# Reshaping a minibinder against a GTP-binding protein from Shouchella clausii

The target, a GTP-binding protein from Shouchella clausii (possibly a single domain of it): MSEPLVVCIEKPSGVGAAVEWIGEKGNPFYATLGFRIKPGPEGSGLSYQLEAELGSLPPAFQRAVHDTCRVVLQEGLKGWAVEDIIVTLTHTGYWSPVSTARDFRGLAPLVLMEALRQAGTSVYEPLERIEVIVPERFLSTLLSRIVQLGGNVLEPAFHQAGVLIKGTIPVRTATRLKSSIHALSGGEGILISKPGGYERVAGKAPTKERRQLNPLERTNYLMRFSHTM

The starting design, an 88-residue minibinder: DDEEYINAYARLRAKKGIMILIEYLQNGDFGDSDGSSEELLEILKKIYERWKYYSEEAGDDGDDDDDDDLEYFEEQIKELEKSVKKNQ

The site on the target had three parts: a loop running from Gly23 to Tyr30, a second loop around Trp95, Pro97 and Val98 with Asp103 in a helix just beyond it, and a helical stretch near the C-terminus that included Thr219, Leu222 and Met223. The binder's first helix lay across all three, while its second helix met the two loops.

Every structure and every effect on binding described here came from a computer prediction, and none was measured. Each round altered the best design so far, called the parent, and was compared with it.

## Round 1: D32T

The binder's Asp32 sat in the loop between its first two helices and had no steady contact with the target. Replacing it with threonine left predicted binding about where it was.

Thr32 found no lasting partner either, so the loss of a negative charge probably mattered little here. A few packing contacts dropped away elsewhere, and the starting design remained the parent.

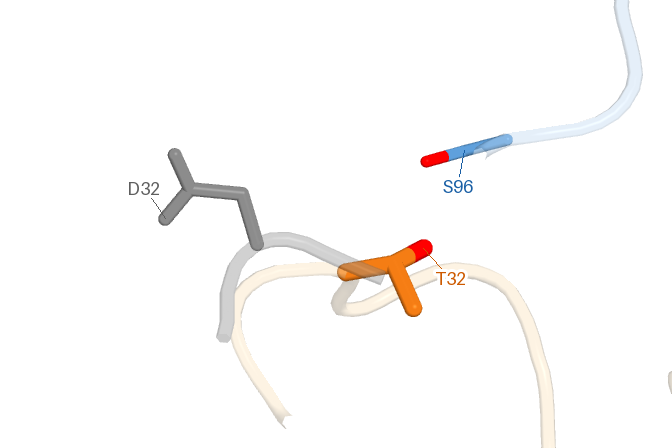
D32T beside the target's Ser96, with the old side chain in gray, the new one in orange and target residues in blue. The close-ups each come from a single predicted structure, whose polar contacts are dashed; the text follows the consensus of the predictions, so the two can differ.

## Round 2: R13K+I20L

Both changes fell in the first helix. Arg13 had packed against the target's Tyr30, hydrogen-bonded to the backbone of Val98 and formed a salt bridge with Asp103, while Ile20 had rested on Val98. The calculation had no real preference between this variant and the parent, which stayed.

Lys13 gave up the backbone hydrogen bond but kept Tyr30 and the salt bridge, and Leu20 shifted to the target's Pro97. A long, positively charged side chain seemed to do the essential work at position 13, whether arginine or lysine.

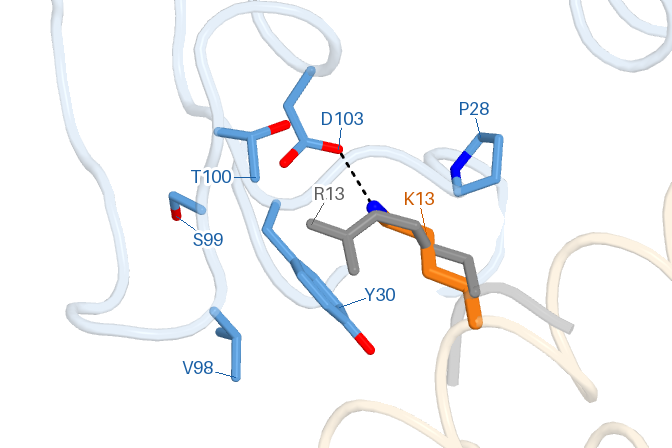
R13K among the target's Tyr30, Val98 and Asp103.

## Round 3: D2K+Y24A

At one end of the binder's first helix, Asp2 had leaned on the target's Thr219; at the other, Tyr24 had packed against Pro97. With both replaced, the modelled interaction was essentially unchanged, and neither change was kept.

Lys2 added packing against Met223 and a hydrogen bond to Asn220, whereas the small Ala24 only grazed Pro97. A gain may have offset a loss, or both positions may simply have mattered little.

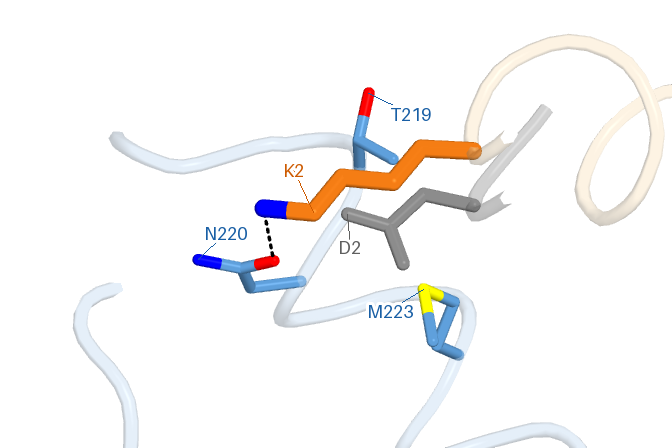
D2K next to the target's Thr219, Asn220 and Met223.

## Round 4: Y5V+D32E

Tyr5, in the first helix, had lain against the target's Met223, and the loop residue Asp32 had no stable partner. This pair came out level with the parent in the prediction and was set aside.

Val5 still reached Met223, suggesting that the contact did not need an aromatic ring. Glu32, although longer than aspartate, made no steady contact.

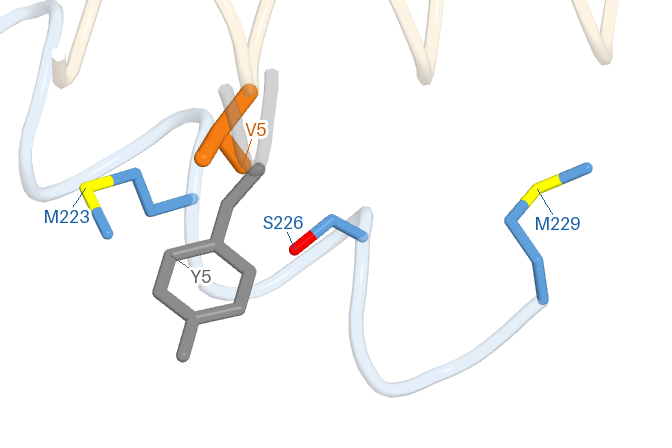
Y5V with the target's Met223, Ser226 and Met229.

## Round 5: A10Q+R13H+Y24F+K46R

In the first helix, Ala10 had just brushed the target's Pro28, Arg13 had engaged Tyr30, Val98 and Asp103, and Tyr24 had covered Pro97. In the second, Lys46 had packed against Trp95. The combination was disfavored by the calculation and was dropped.

The variant could not be placed on the target with confidence, so its contacts offered no explanation. Histidine is shorter than arginine and mostly uncharged at neutral pH, making a broken salt bridge to Asp103 one plausible cause. Glutamine might also have been too large for position 10, and the four changes could not be separated.

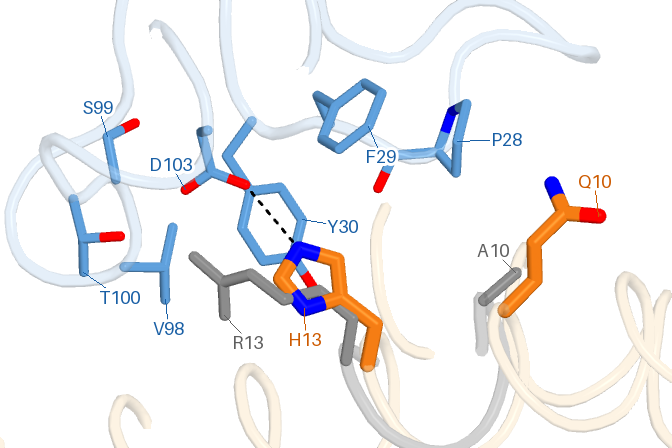
R13H and A10Q near the target's Pro28, Tyr30, Val98 and Asp103.

## Round 6: I6V

Ile6, in the first helix, had packed against the target's Thr219 and Leu222. Trimming it to valine brought neither a predicted gain nor a loss, so the parent was retained.

Val6 held both contacts and also touched Met223. Both side chains are hydrophobic and branch close to the backbone, and this patch apparently accepted either.

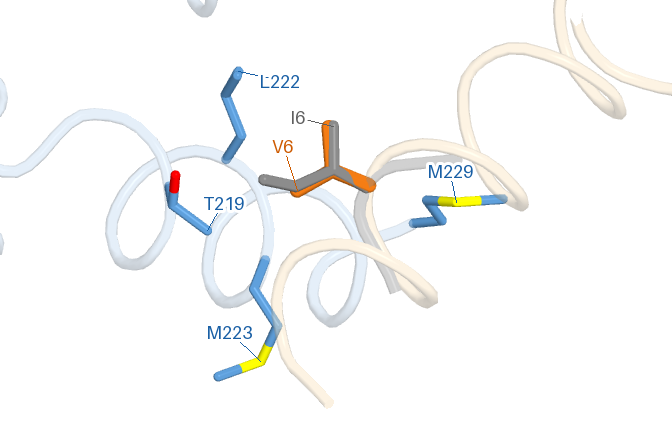
I6V against the target's Thr219, Leu222 and Met223.

## Round 7: Y9W+I43L

The binder's Tyr9 had sat where two parts of the site met, touching Pro28 and Phe29 of the first loop along with Ser226 and Met229 near the C-terminus. Ile43, in the second helix, had packed against the target's Trp95. The modelled interaction got stronger, and this variant became the parent.

Trp9 kept the tyrosine's partners and reached Phe225 as well, while Leu43 stayed on Trp95. The broader indole ring probably filled this largely hydrophobic junction better, though it was never tested without I43L. The gain came even though the binder's Arg13 lost its hydrogen bond to the Val98 backbone.

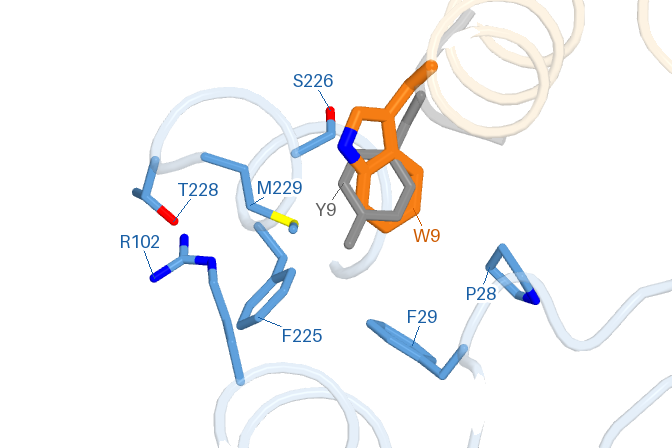
Y9W surrounded by the target's Pro28, Phe29, Phe225, Ser226 and Met229.

## Round 8: L21F

Leu21, in the first helix, had packed against the target's Pro97 and Val98. Phenylalanine in its place was expected to hurt binding and was not adopted.

No reliable pose emerged, so the reason could only be inferred. Phenylalanine is also hydrophobic, but its rigid, bulkier ring may not have fitted the space that leucine occupied.

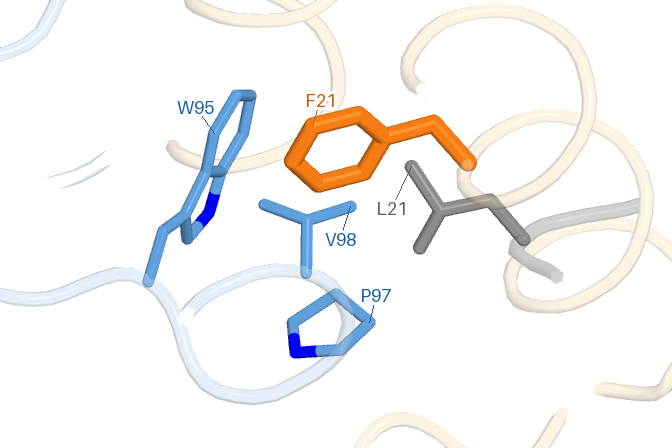
L21F beside the target's Trp95, Pro97 and Val98.

## Round 9: A14S+L21Q

Two nonpolar residues of the first helix became polar: Ala14, which had lightly touched the target's Tyr30, and Leu21, which had rested on Pro97 and Val98. The result was a large predicted loss, and the parent stood.

Again the binder's placement was uncertain. Burying glutamine's amide against proline and valine would cost hydrogen bonds to water with little in return, although Ser14 may have shared the blame. Together with round 8, this suggested that position 21 needed both the shape and the nonpolar character of leucine.

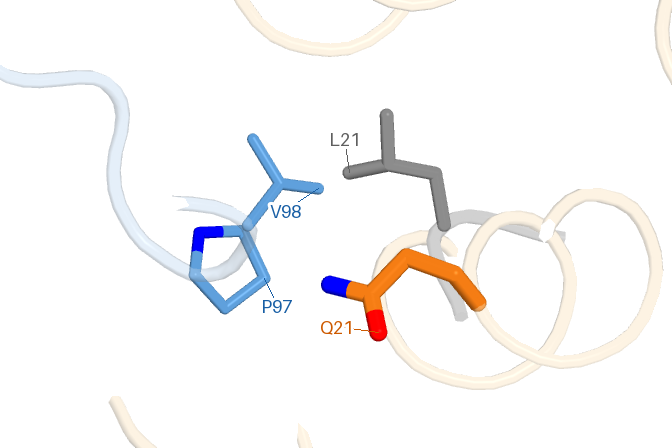
L21Q near the target's Pro97 and Val98, with the variant superposed on the parent's pose.

## Round 10: Y5E

In the current parent, Tyr5 had packed against the target's Met223 and His227 and hydrogen-bonded to the histidine. Glutamate made little difference to predicted binding and was not carried forward from this round.

Glu5 lost His227 but still lay against Met223. As with valine earlier, the ring appeared dispensable, probably because the position was near the edge of the interface.

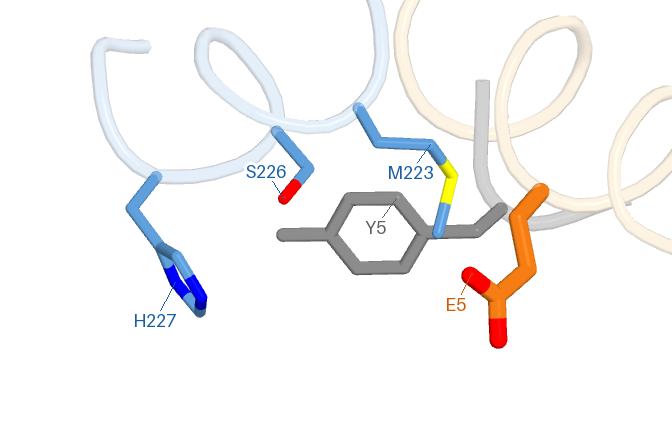
Y5E alongside the target's Met223, Ser226 and His227.

## Round 11: I6V

This change was tried again, now with Trp9 nearby and with Ile6 touching the target's Thr219, Leu222 and Met223. The calculation rated it about equal to the parent, which was kept.

Val6 let go of Thr219 but held Leu222 and Met223. Those hydrophobic neighbors were probably the more important ones.

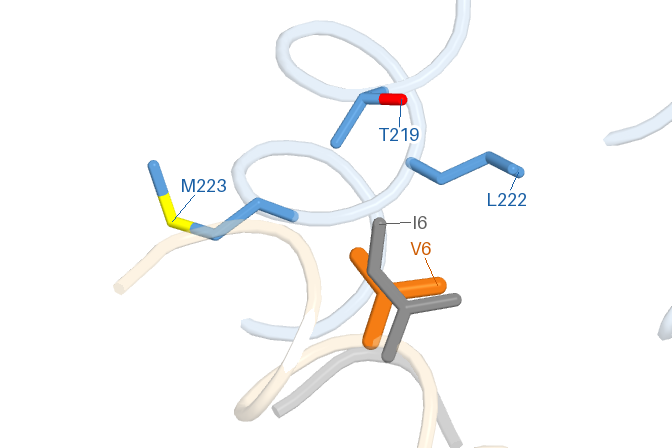
I6V facing the target's Thr219, Leu222 and Met223.

## Round 12: D2A+G17A

Two positions in the first helix became alanine. Asp2 had packed against the target's Thr219 and Met223, and Gly17 had only skimmed Val98. The pair was expected to help binding, and both changes entered the parent.

Ala17 packed against Tyr30 and Val98, so its methyl group seemed to fill a small gap between the target's two loops. Alanine also favors a helix more than glycine does. Ala2 kept only Met223, but may have suited that nonpolar side chain better than a charged aspartate. Neither change was tested alone.

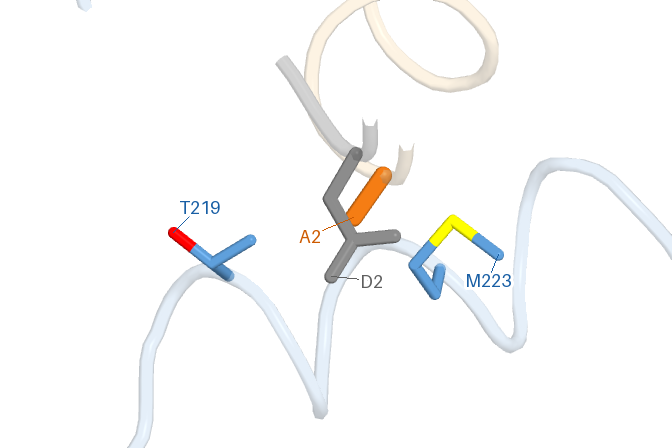
D2A by the target's Thr219 and Met223.

## Round 13: S33V

Ser33, in the loop after the binder's first helix, had made no lasting contact with the target. Valine there produced a predicted gain and was carried forward.

Val33 packed against the target's Pro97, and the neighboring binder residue Asp34 formed hydrogen bonds to Tyr94 and the Ser96 backbone. Since this was a single change, the gain belonged to it. The valine likely anchored the loop by covering more of the proline's nonpolar ring.

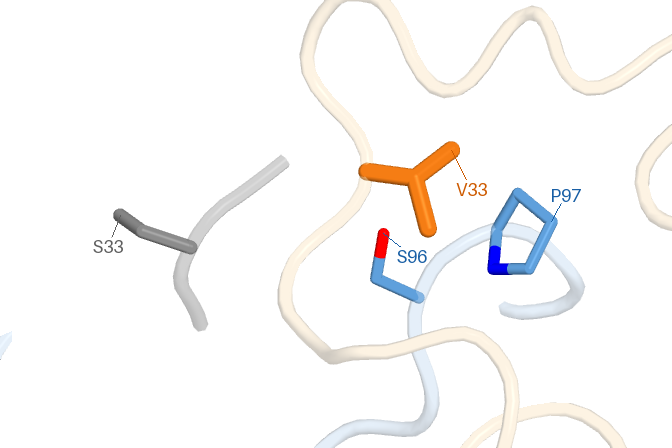
S33V near the target's Ser96 and Pro97, with the old binder superposed on the new pose.

## Round 14: Y5E+I6V+Y54W+D68K

In the first helix, Tyr5 had touched the target's Met223, and Ile6 had touched Thr219, Leu222 and Met223. Tyr54, in the second helix, had hydrogen-bonded to the backbone of the target's Lys25, while Asp68, in the third, had no steady contact. The calculation favored this variant, and all four changes passed into the parent.

Trp54 traded the hydrogen bond for packing along Gly26, Asn27 and Pro28. Glu5 kept Met223 and hydrogen-bonded to His227, Val6 held Leu222 and Met223, and Lys68 stayed clear of the target. The binder's Arg13 gained a hydrogen bond to the Pro28 backbone but came close to the like-charged Arg102, and Asp34 lost its hydrogen bonds.

Y5E and I6V had each been neutral in an earlier parent, which made the tryptophan's flat ring lying along the loop the likeliest source of the gain. No variant isolated it, however.

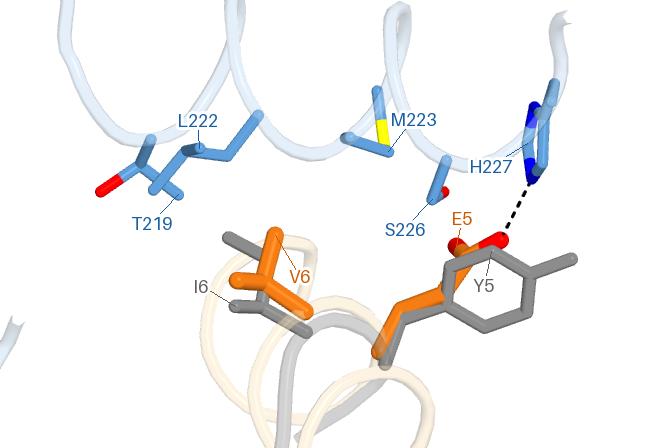
I6V and Y5E with the target's Leu222, Met223 and His227.

## Round 15: V6I+R50E

Val6 had packed against the target's Leu222 and Met223. Arg50, in the second helix, had lain along Gly23, Glu24 and Lys25 of the target and hydrogen-bonded to the backbone of each. The modelled interaction got weaker, so neither change was kept.

Ile6 regained Thr219, but Glu50 left that stretch of loop and hydrogen-bonded to Tyr30 instead. Because isoleucine and valine had seemed interchangeable at position 6, R50E was the more probable cause. Arginine can donate hydrogen bonds to backbone carbonyls, whereas a charged glutamate cannot and may also be repelled by the target's Glu24. The return of the binder's Asp34 hydrogen bonds did not make up the difference.

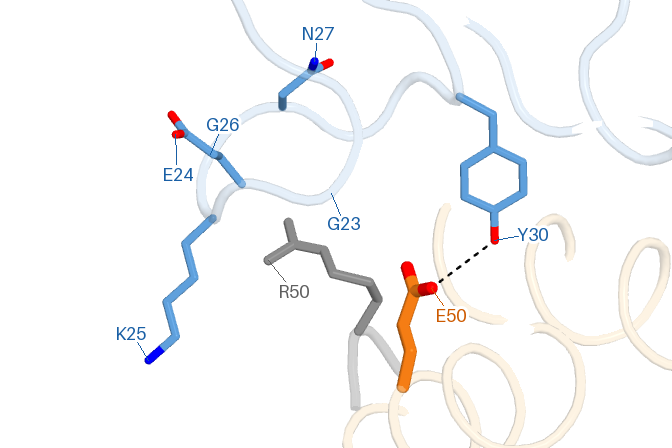
R50E at the target's Gly23, Glu24, Lys25 and Tyr30.

## The final design

The best design was the one from round 14: DAEEEVNAWARLRAKKAIMILIEYLQNGDFGDVDGSSEELLELLKKIYERWKYWSEEAGDDGDDDDDKDLEYFEEQIKELEKSVKKNQ

It carried D2A+Y5E+I6V+Y9W+G17A+S33V+I43L+Y54W+D68K. The calculation strongly favored it over the starting design and modelled its interface with confidence.

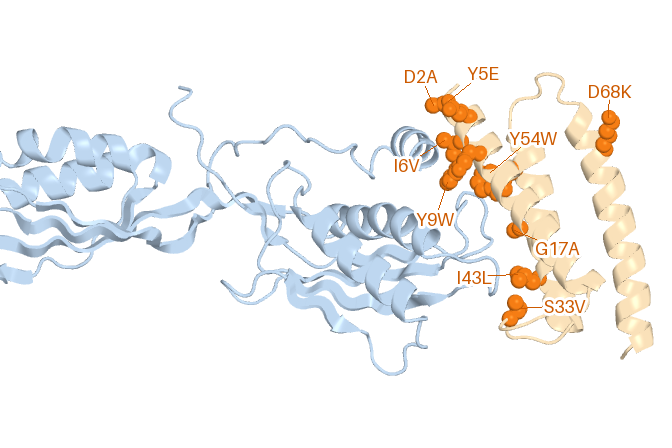
The final complex, with the target in pale blue, the binder in pale orange and the side chains that differ from the start as orange spheres.

## What this target wants from a binder

The predictions favored nonpolar side chains sized to their surroundings. The best design had tryptophan at binder position 9, between the target's Phe29 and Phe225, and at 54, along Gly26 to Pro28, with a small alanine at 17 between Tyr30 and Val98. Each arrived with other changes, so its own share remained an inference. Leucine at 21 and valine at 33 covered the target's Pro97, and the binder's Leu43, Lys46 and Ile47 lay against Trp95.

The calculations also pointed to long, positively charged side chains in two places: arginine or lysine at binder position 13 for the target's Asp103, and arginine at 50 for the backbone of Gly23 to Lys25. They were more permissive at binder positions 2, 5 and 32, and accepted either isoleucine or valine at 6.

The clearest thing to avoid was phenylalanine at position 21. Variants with glutamine at 21 and serine at 14, or with the positive charge removed from 13 or 50, were also disfavored, though none of those changes was tested alone.